Engineer: This site on a GNAT family acetyltransferase from Companilactobacillus sets oily phenylalanines beside a helix bearing polar and charged groups. A binder has to cover the rings while finding partners for their polar neighbours. We start from a 63-residue minibinder.

Target: MITRGNEVIVILTKKVVTKDLPEFQKIKELYFQAFPAEERVPWSWLYHQSKKQFIEFIAFYDQDEFVGIAYNVTQKDLTYIFYLAVDPQIRGSGYGGKILADLAKMYQGQRFCLSAEAPDSEADNNETRLRRIAFYQRNGFELSHKTALEKGVKYTMMHRNGNFENAEYQKIIAYFAGFFKFIFKVEFIDENK

Starting binder: MKKKLSKKELKEKEKKLMEIYLKYKSPDDGDGFLEKGLNEDDPKSQEILKEFFQLYDEIMAQR

Predicted structure:
Amino acid sequence: MITRGNEVIVILTKKVVTKDLPEFQKIKELYFQAFPAEERVPWSWLYHQSKKQFIEFIAFYDQDEFVGIAYNVTQKDLTYIFYLAVDPQIRGSGYGGKILADLAKMYQGQRFCLSAEAPDSEADNNETRLRRIAFYQRNGFELSHKTALEKGVKYTMMHRNGNFENAEYQKIIAYFAGFFKFIFKVEFIDENK
Amino acid sequence: MKKKLSKKELKEKEKKLMEIYLKYKSPDDGDGFLEKGLNEDDPKSQEILKEFFQLYDEIMAQR
Repeated sequence: MITRGNEVIVILTKKVVTKDLPEFQKIKELYFQAFPAEERVPWSWLYHQSKKQFIEFIAFYDQDEFVGIAYNVTQKDLTYIFYLAVDPQIRGSGYGGKILADLAKMYQGQRFCLSAEAPDSEADNNETRLRRIAFYQRNGFELSHKTALEKGVKYTMMHRNGNFENAEYQKIIAYFAGFFKFIFKVEFIDENK
Repeated sequence: MKKKLSKKELKEKEKKLMEIYLKYKSPDDGDGFLEKGLNEDDPKSQEILKEFFQLYDEIMAQR
């Protein structure tokens, strides 16, 4: 007899991130711990925007234990994973992959995209950049072979369940940035070859 | 039912939003232009952020 549900599927409990969550301050601290300054937007703005219809800011739990967050921006059938982080105190339990699997079920039929700092052998954090890209590759993401320039930082783009056009990503960022889209302009670096 | 703003009213609100942004923006590379100039746990800072986001939402509702 094959037991499928208990052996194969780990279902995380999801809660919308609000100030009413006991973990709200822990989530804020995780955001600052998990992302370097050049990847961050102001926390108060991130939280304010999370109330928009096209944005979902999700806290994930395993049996009432907080495990991580995802911050997703959706336009049409494309979902951009803006931030994904696992509580460092529970690392090694595969929760990053479990969160991605749960997001894939939640957004069934949708394409995903994300941006990760482009590998740079001269960057002090290059090993972290490579590990992040490898993590997404293990979880079904592919390199899109696009390099985005955002606030002077180069990002390699990745996708799952179908590639995307440059303009689609640019539109997602513009909707997130709203009035301040002049700060968050996205250019794609044309690779002349 | 949303109130339509005149071009003049909209421009005044956009100017005010930019004034708040410029006054409290962080000069650093760091983690937040408003949050380095403002302490979100401080009641005065909370009122400034509330006004900022109210203006932001009103402006975006016109677009």

Analyst: The complexes are computed models, so every structure and binding outcome is predicted rather than measured. Both binder helices lie against target F179 and F180. The second also meets target S44, W45, H48 and K52, while the connecting loop reaches target K28, R40 and P42.

Engineer: What do the binder mutations E40D, D57S and R63F do?

Analyst: Predicted affinity is far lower. E40 and D57 originally form salt bridges with target K28 and K52, and R63 rests on target F179. Shortening one acid and removing the other may break those bridges, but the variant has no reliable pose.

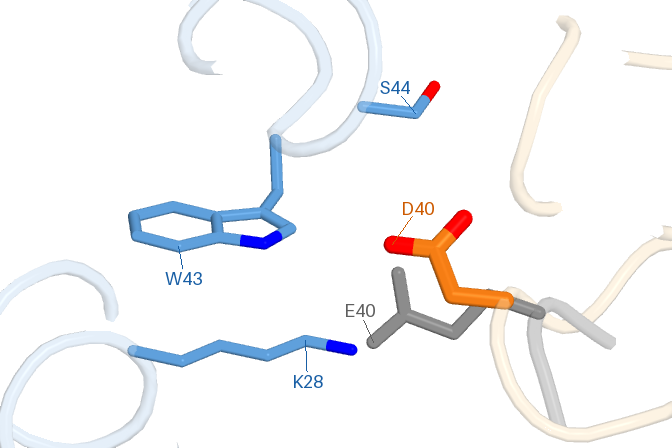
E40D overlaid on the earlier pose near target K28, W43 and S44, with the old side chain gray, the new one orange and target residues blue. Here and below, any dashes link polar atoms that lie close in one sampled model; the text follows the consensus of the predictions, so the two can differ.

Engineer: How about E35W, F52V and F53Q?

Analyst: That is a far poorer predicted binder, with no dependable placement. It gives up E35, which hydrogen-bonds to the target backbone, and two rings covering target F180, W45 and H48. Any of these losses could matter.

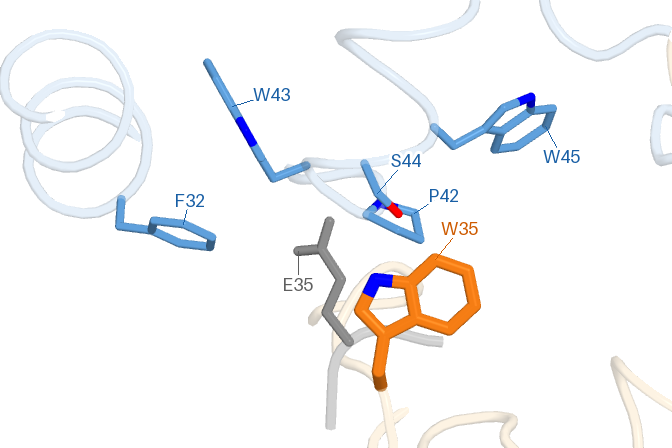
E35W overlaid on the earlier pose near target P42, W43 and S44.

Engineer: And M18A with G32L?

Analyst: Predicted affinity is lower, so the start remains the running best. Alanine probably cannot match M18's reach to target F179 and F182, and replacing the noncontacting glycine may strain the loop. The new pose is too uncertain to tell.

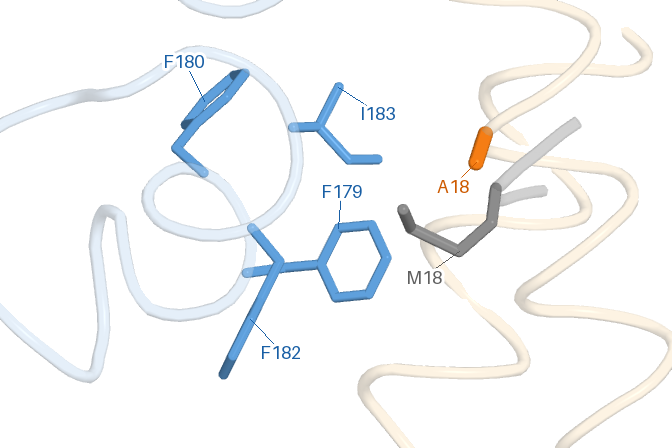
M18A beside target F179, F180, F182 and I183.

Engineer: What about K25M and L34S?

Analyst: This is a better predicted binder and becomes the running best. Neither old residue has a steady target contact, nor does M25, and S34 only grazes target P42. Binder F33, however, gains target I183 and F184, while E35 loses a backbone hydrogen bond. The benefit may come indirectly, through the loop resettling.

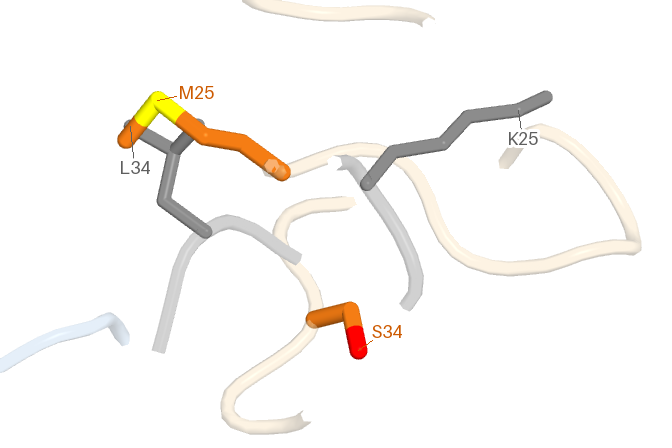
L34S and K25M, with the old binder overlaid on the new pose.

Engineer: What happens with F33Y, E40Y, D41Q and L49N?

Analyst: Predicted affinity is far lower, and no clear pose emerges. F33 sits among target P42, W45, F180, I183 and F184, where a hydroxyl may be costly to bury. The acid paired with target K28 and the leucine against target S44 also go, so the cause is unresolved.

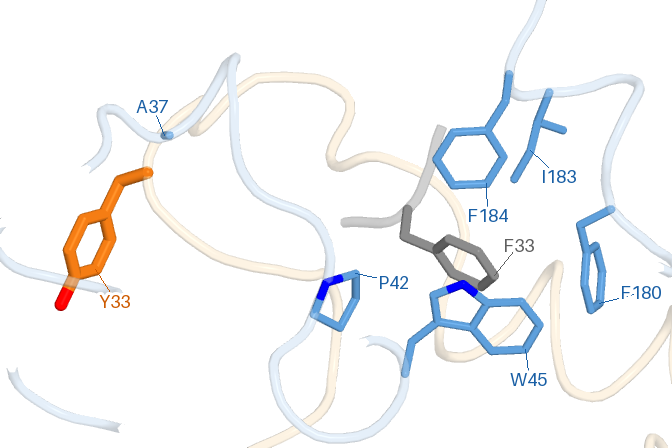
F33Y overlaid on the earlier pose among target P42, W45, F180, I183 and F184.

Engineer: And L17F with G30A?

Analyst: The pair makes a far poorer predicted binder that cannot be placed reliably. L17 fits against target F179 and F180, where a ring may crowd. G30 has no lasting contact, but its flexibility could matter.

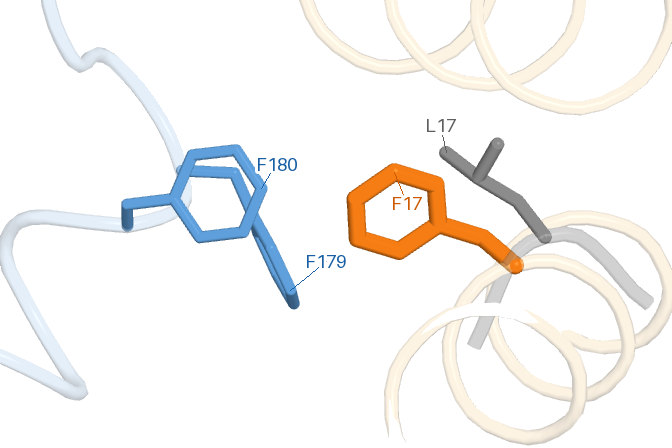
L17F beside target F179 and F180.

Engineer: How do E35D, F52L, Y56L and M60E fare?

Analyst: Predicted affinity is higher, and all four carry forward. Where M60 lay against target G178 and F179, E60 adds a salt bridge to target K52 and a hydrogen bond to the F179 backbone. Both new leucines give up target W45, though L56 still covers F179 and F180, and D35 stays on target P42. The polar bonds plausibly help, but no mutation is tested alone.

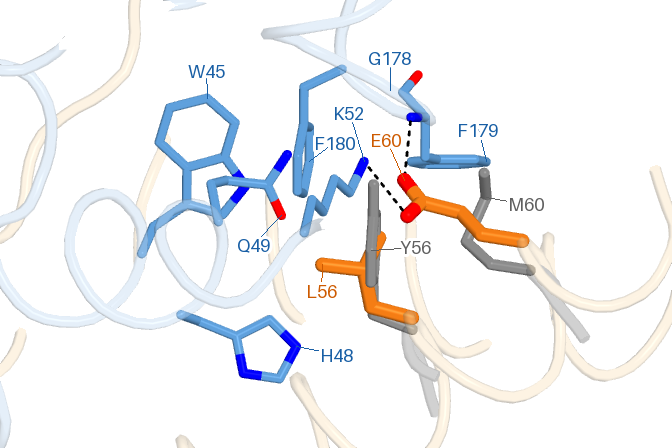
Y56L and M60E near target W45, K52, G178, F179 and F180.

Engineer: What about M18Y and Q62N?

Analyst: That design is a poorer predicted binder. Y18 keeps methionine's contact with target F182 but loses F179, and binder E60 loses its backbone hydrogen bond. Position 62 has no steady contact either way, suggesting that the rigid ring fits less well.

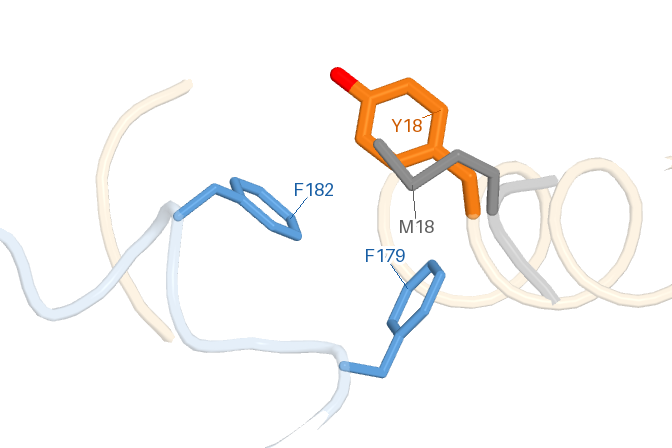
M18Y beside target F179 and F182.

Engineer: And E19K, P27D and R63Q?

Analyst: Predicted affinity is higher, making this the running best. R63 sat near the likewise positive target K52, so neutral Q63, which brushes target K181, may relieve repulsion. Binder E40 also gains a hydrogen bond to target S44. Positions 19 and 27 make no steady contact before or after.

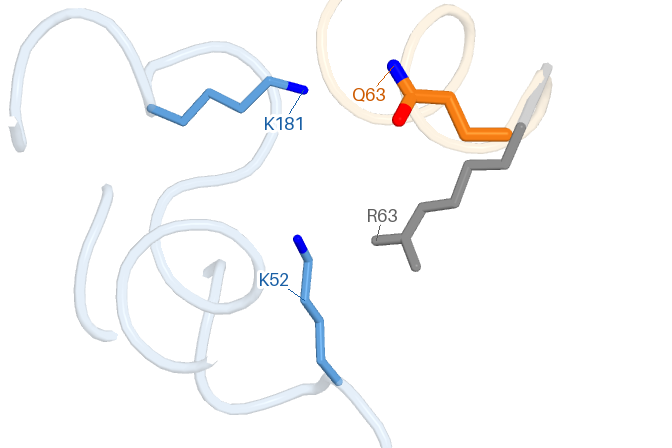
R63Q near target K52 and K181.

Engineer: What do L17V and D31E give?

Analyst: They give a better predicted binder, and both are kept. L17 touches only target F179 at this stage, whereas V17 meets F180 too, and binder I59 regains F179. Position 31 loses a glancing contact with target I183. The smaller valine may let the helices settle around the rings.

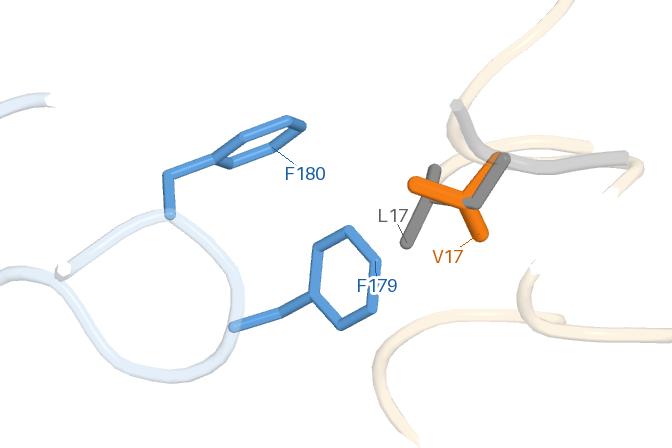
L17V beside target F179 and F180.

Engineer: How about M18I, Y21K, F53R and L56Y?

Analyst: Predicted affinity is far lower, with no trustworthy pose. Y21 covers target F180, F182 and I183, and F53 covers target W45 and H48. Charges probably suit these surfaces poorly, though reshaping the two side chains on target F179 may contribute.

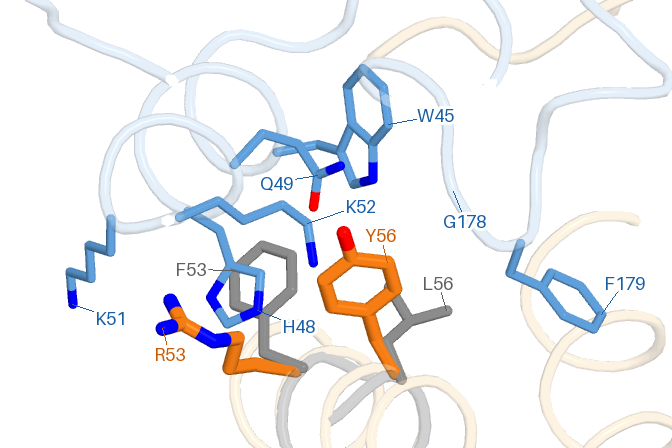
F53R and L56Y overlaid on the earlier pose near target W45, H48, K52 and F179.

Engineer: And K19E with M25K?

Analyst: These reversions make a far poorer predicted binder. M25 by now rests on target P42, and lysine loses that contact. Binder Y21, F33 and L49 also shed packing, although D35 gains a salt bridge to target R40. Methionine may brace this region, but the charge reversal at noncontacting position 19 cannot be excluded.

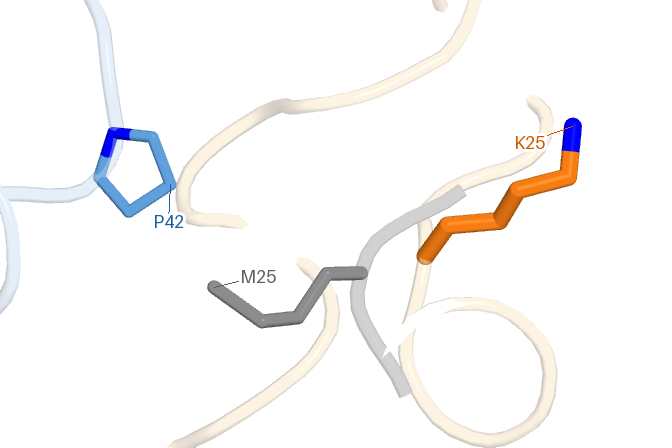
M25K beside target P42.

Engineer: What about E40F and F53T?

Analyst: Predicted affinity is far lower, and the placement is uncertain. Phenylalanine cannot reproduce E40's bonds to target K28 and S44, and threonine is probably too small to replace F53 across target W45 and H48.

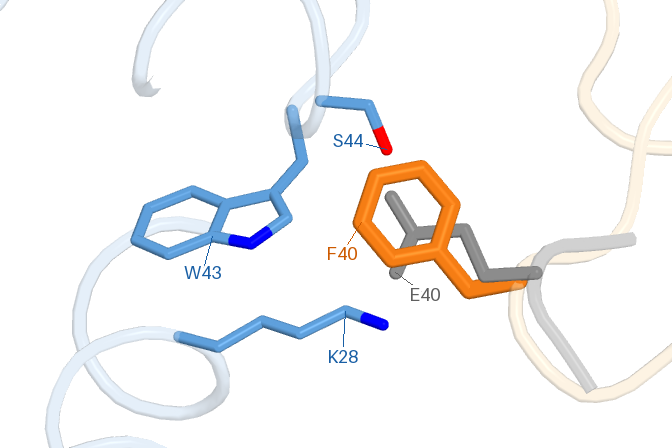
E40F overlaid on the earlier pose near target K28, W43 and S44.

Engineer: How do L49V and F53Y fare?

Analyst: The result is a far poorer predicted binder. Y53 retains the ring's contacts and adds hydrogen bonds to target S44 and the W45 backbone. However, binder E40 loses its bonds to S44, and V49 scarcely reaches that serine, which leucine covered. The new bonds may displace more useful ones.

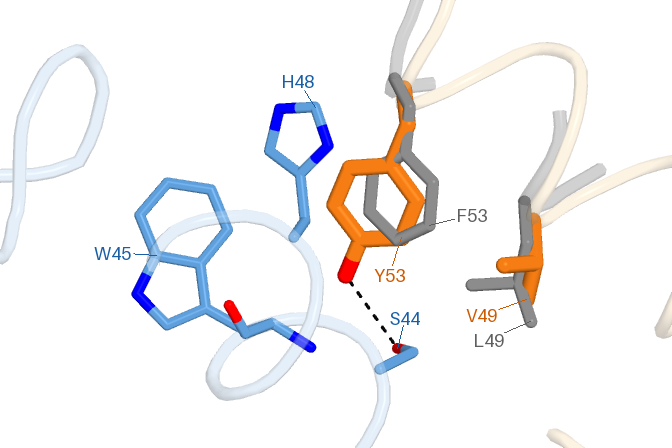
F53Y and L49V near target S44, W45 and H48.

Engineer: And S34V with D57S?

Analyst: Predicted affinity is far lower. Position 57 loses its hydrogen bond to target H48, and position 34 its light touch on target P42. Both designs containing D57S fare badly, which suggests that the aspartate matters, though neither isolates it.

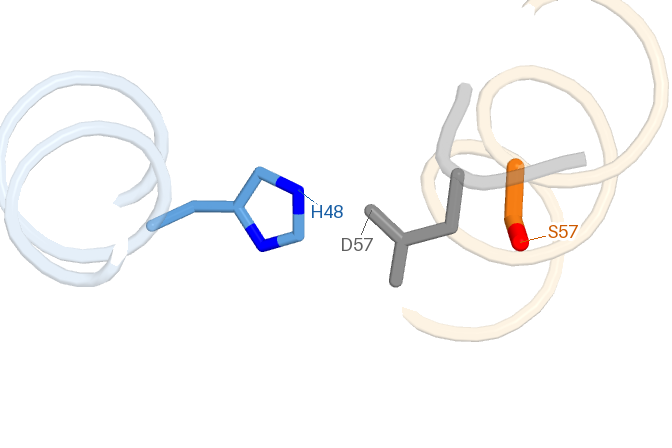
D57S beside target H48.

Engineer: What happens with M18V, I59S and E60L?

Analyst: They yield a far poorer predicted binder. V18 leaves target F179 and only skims F182. L60 trades glutamate's polar bonds for packing against target K52, F54 and Y175. S59 keeps contact with target F179 and bonds to its backbone, but such gains apparently fail to offset the losses.

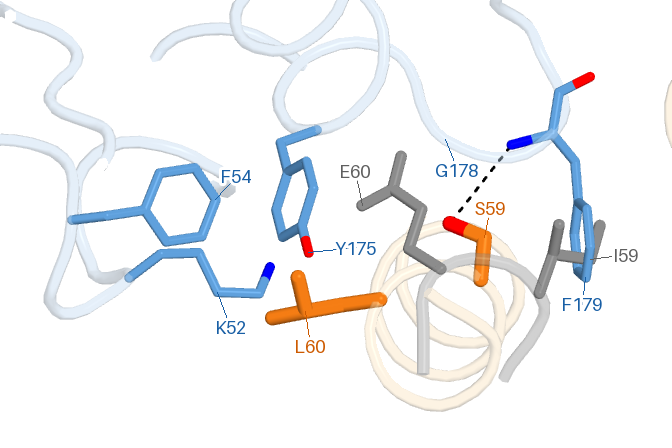
E60L and I59S near target K52, F54, Y175 and F179, with the old binder overlaid on the new pose.

Engineer: And D35E with L52F?

Analyst: Predicted affinity is lower. E35 exchanges contact with target P42 for a salt bridge to R40, and F52 meets target F180 more fully than leucine does. These contacts do not explain the decline.

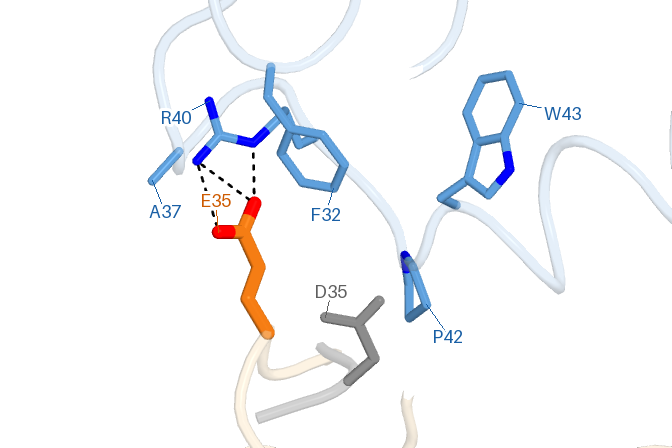
D35E near target R40, P42 and W43.

Engineer: Which design is best overall?

Analyst: The one that adds V17 and E31 is best, and its predicted affinity is far higher than the start's, with a confidently modelled interface. It carries L17V, E19K, K25M, P27D, D31E, L34S, E35D, F52L, Y56L, M60E and R63Q.

Final binder: MKKKLSKKELKEKEKKVMKIYLKYMSDDDGEGFSDKGLNEDDPKSQEILKELFQLLDEIEAQQ

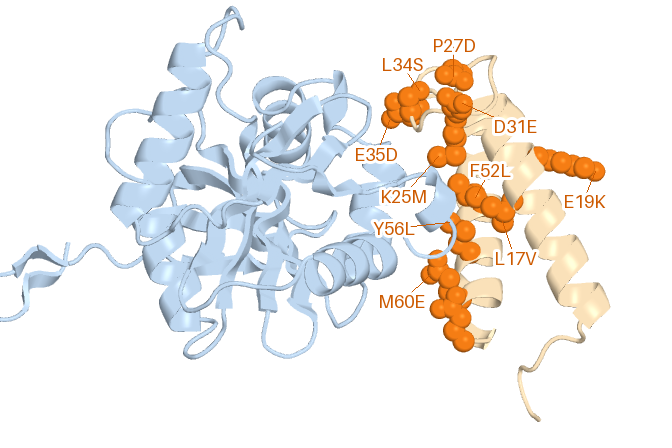
The final complex, with the target pale blue, the binder pale orange and side chains that differ from the start as orange spheres.

Engineer: What does this target want from a binder?

Analyst: The predictions favor a fitted hydrophobic core. Binder V17, M18, Y21, L56 and I59 surround the target's F179 to I183 patch, with F33 alongside. M25 rests on target P42, and F53 spans target W45 and H48. Around that core they favor acids: E40 for target K28 and S44, D57 for target H48, and E60 for target K52, with a neutral residue at binder position 63.

They disfavor rings at binder positions 17 and 18, a shortened side chain at 18, polar or charged replacements at 21, 25, 33 and 53, and loss of those acids. Because the mutations come in groups, each preference is an inference, but added contacts are repeatedly predicted not to pay when they displace existing ones.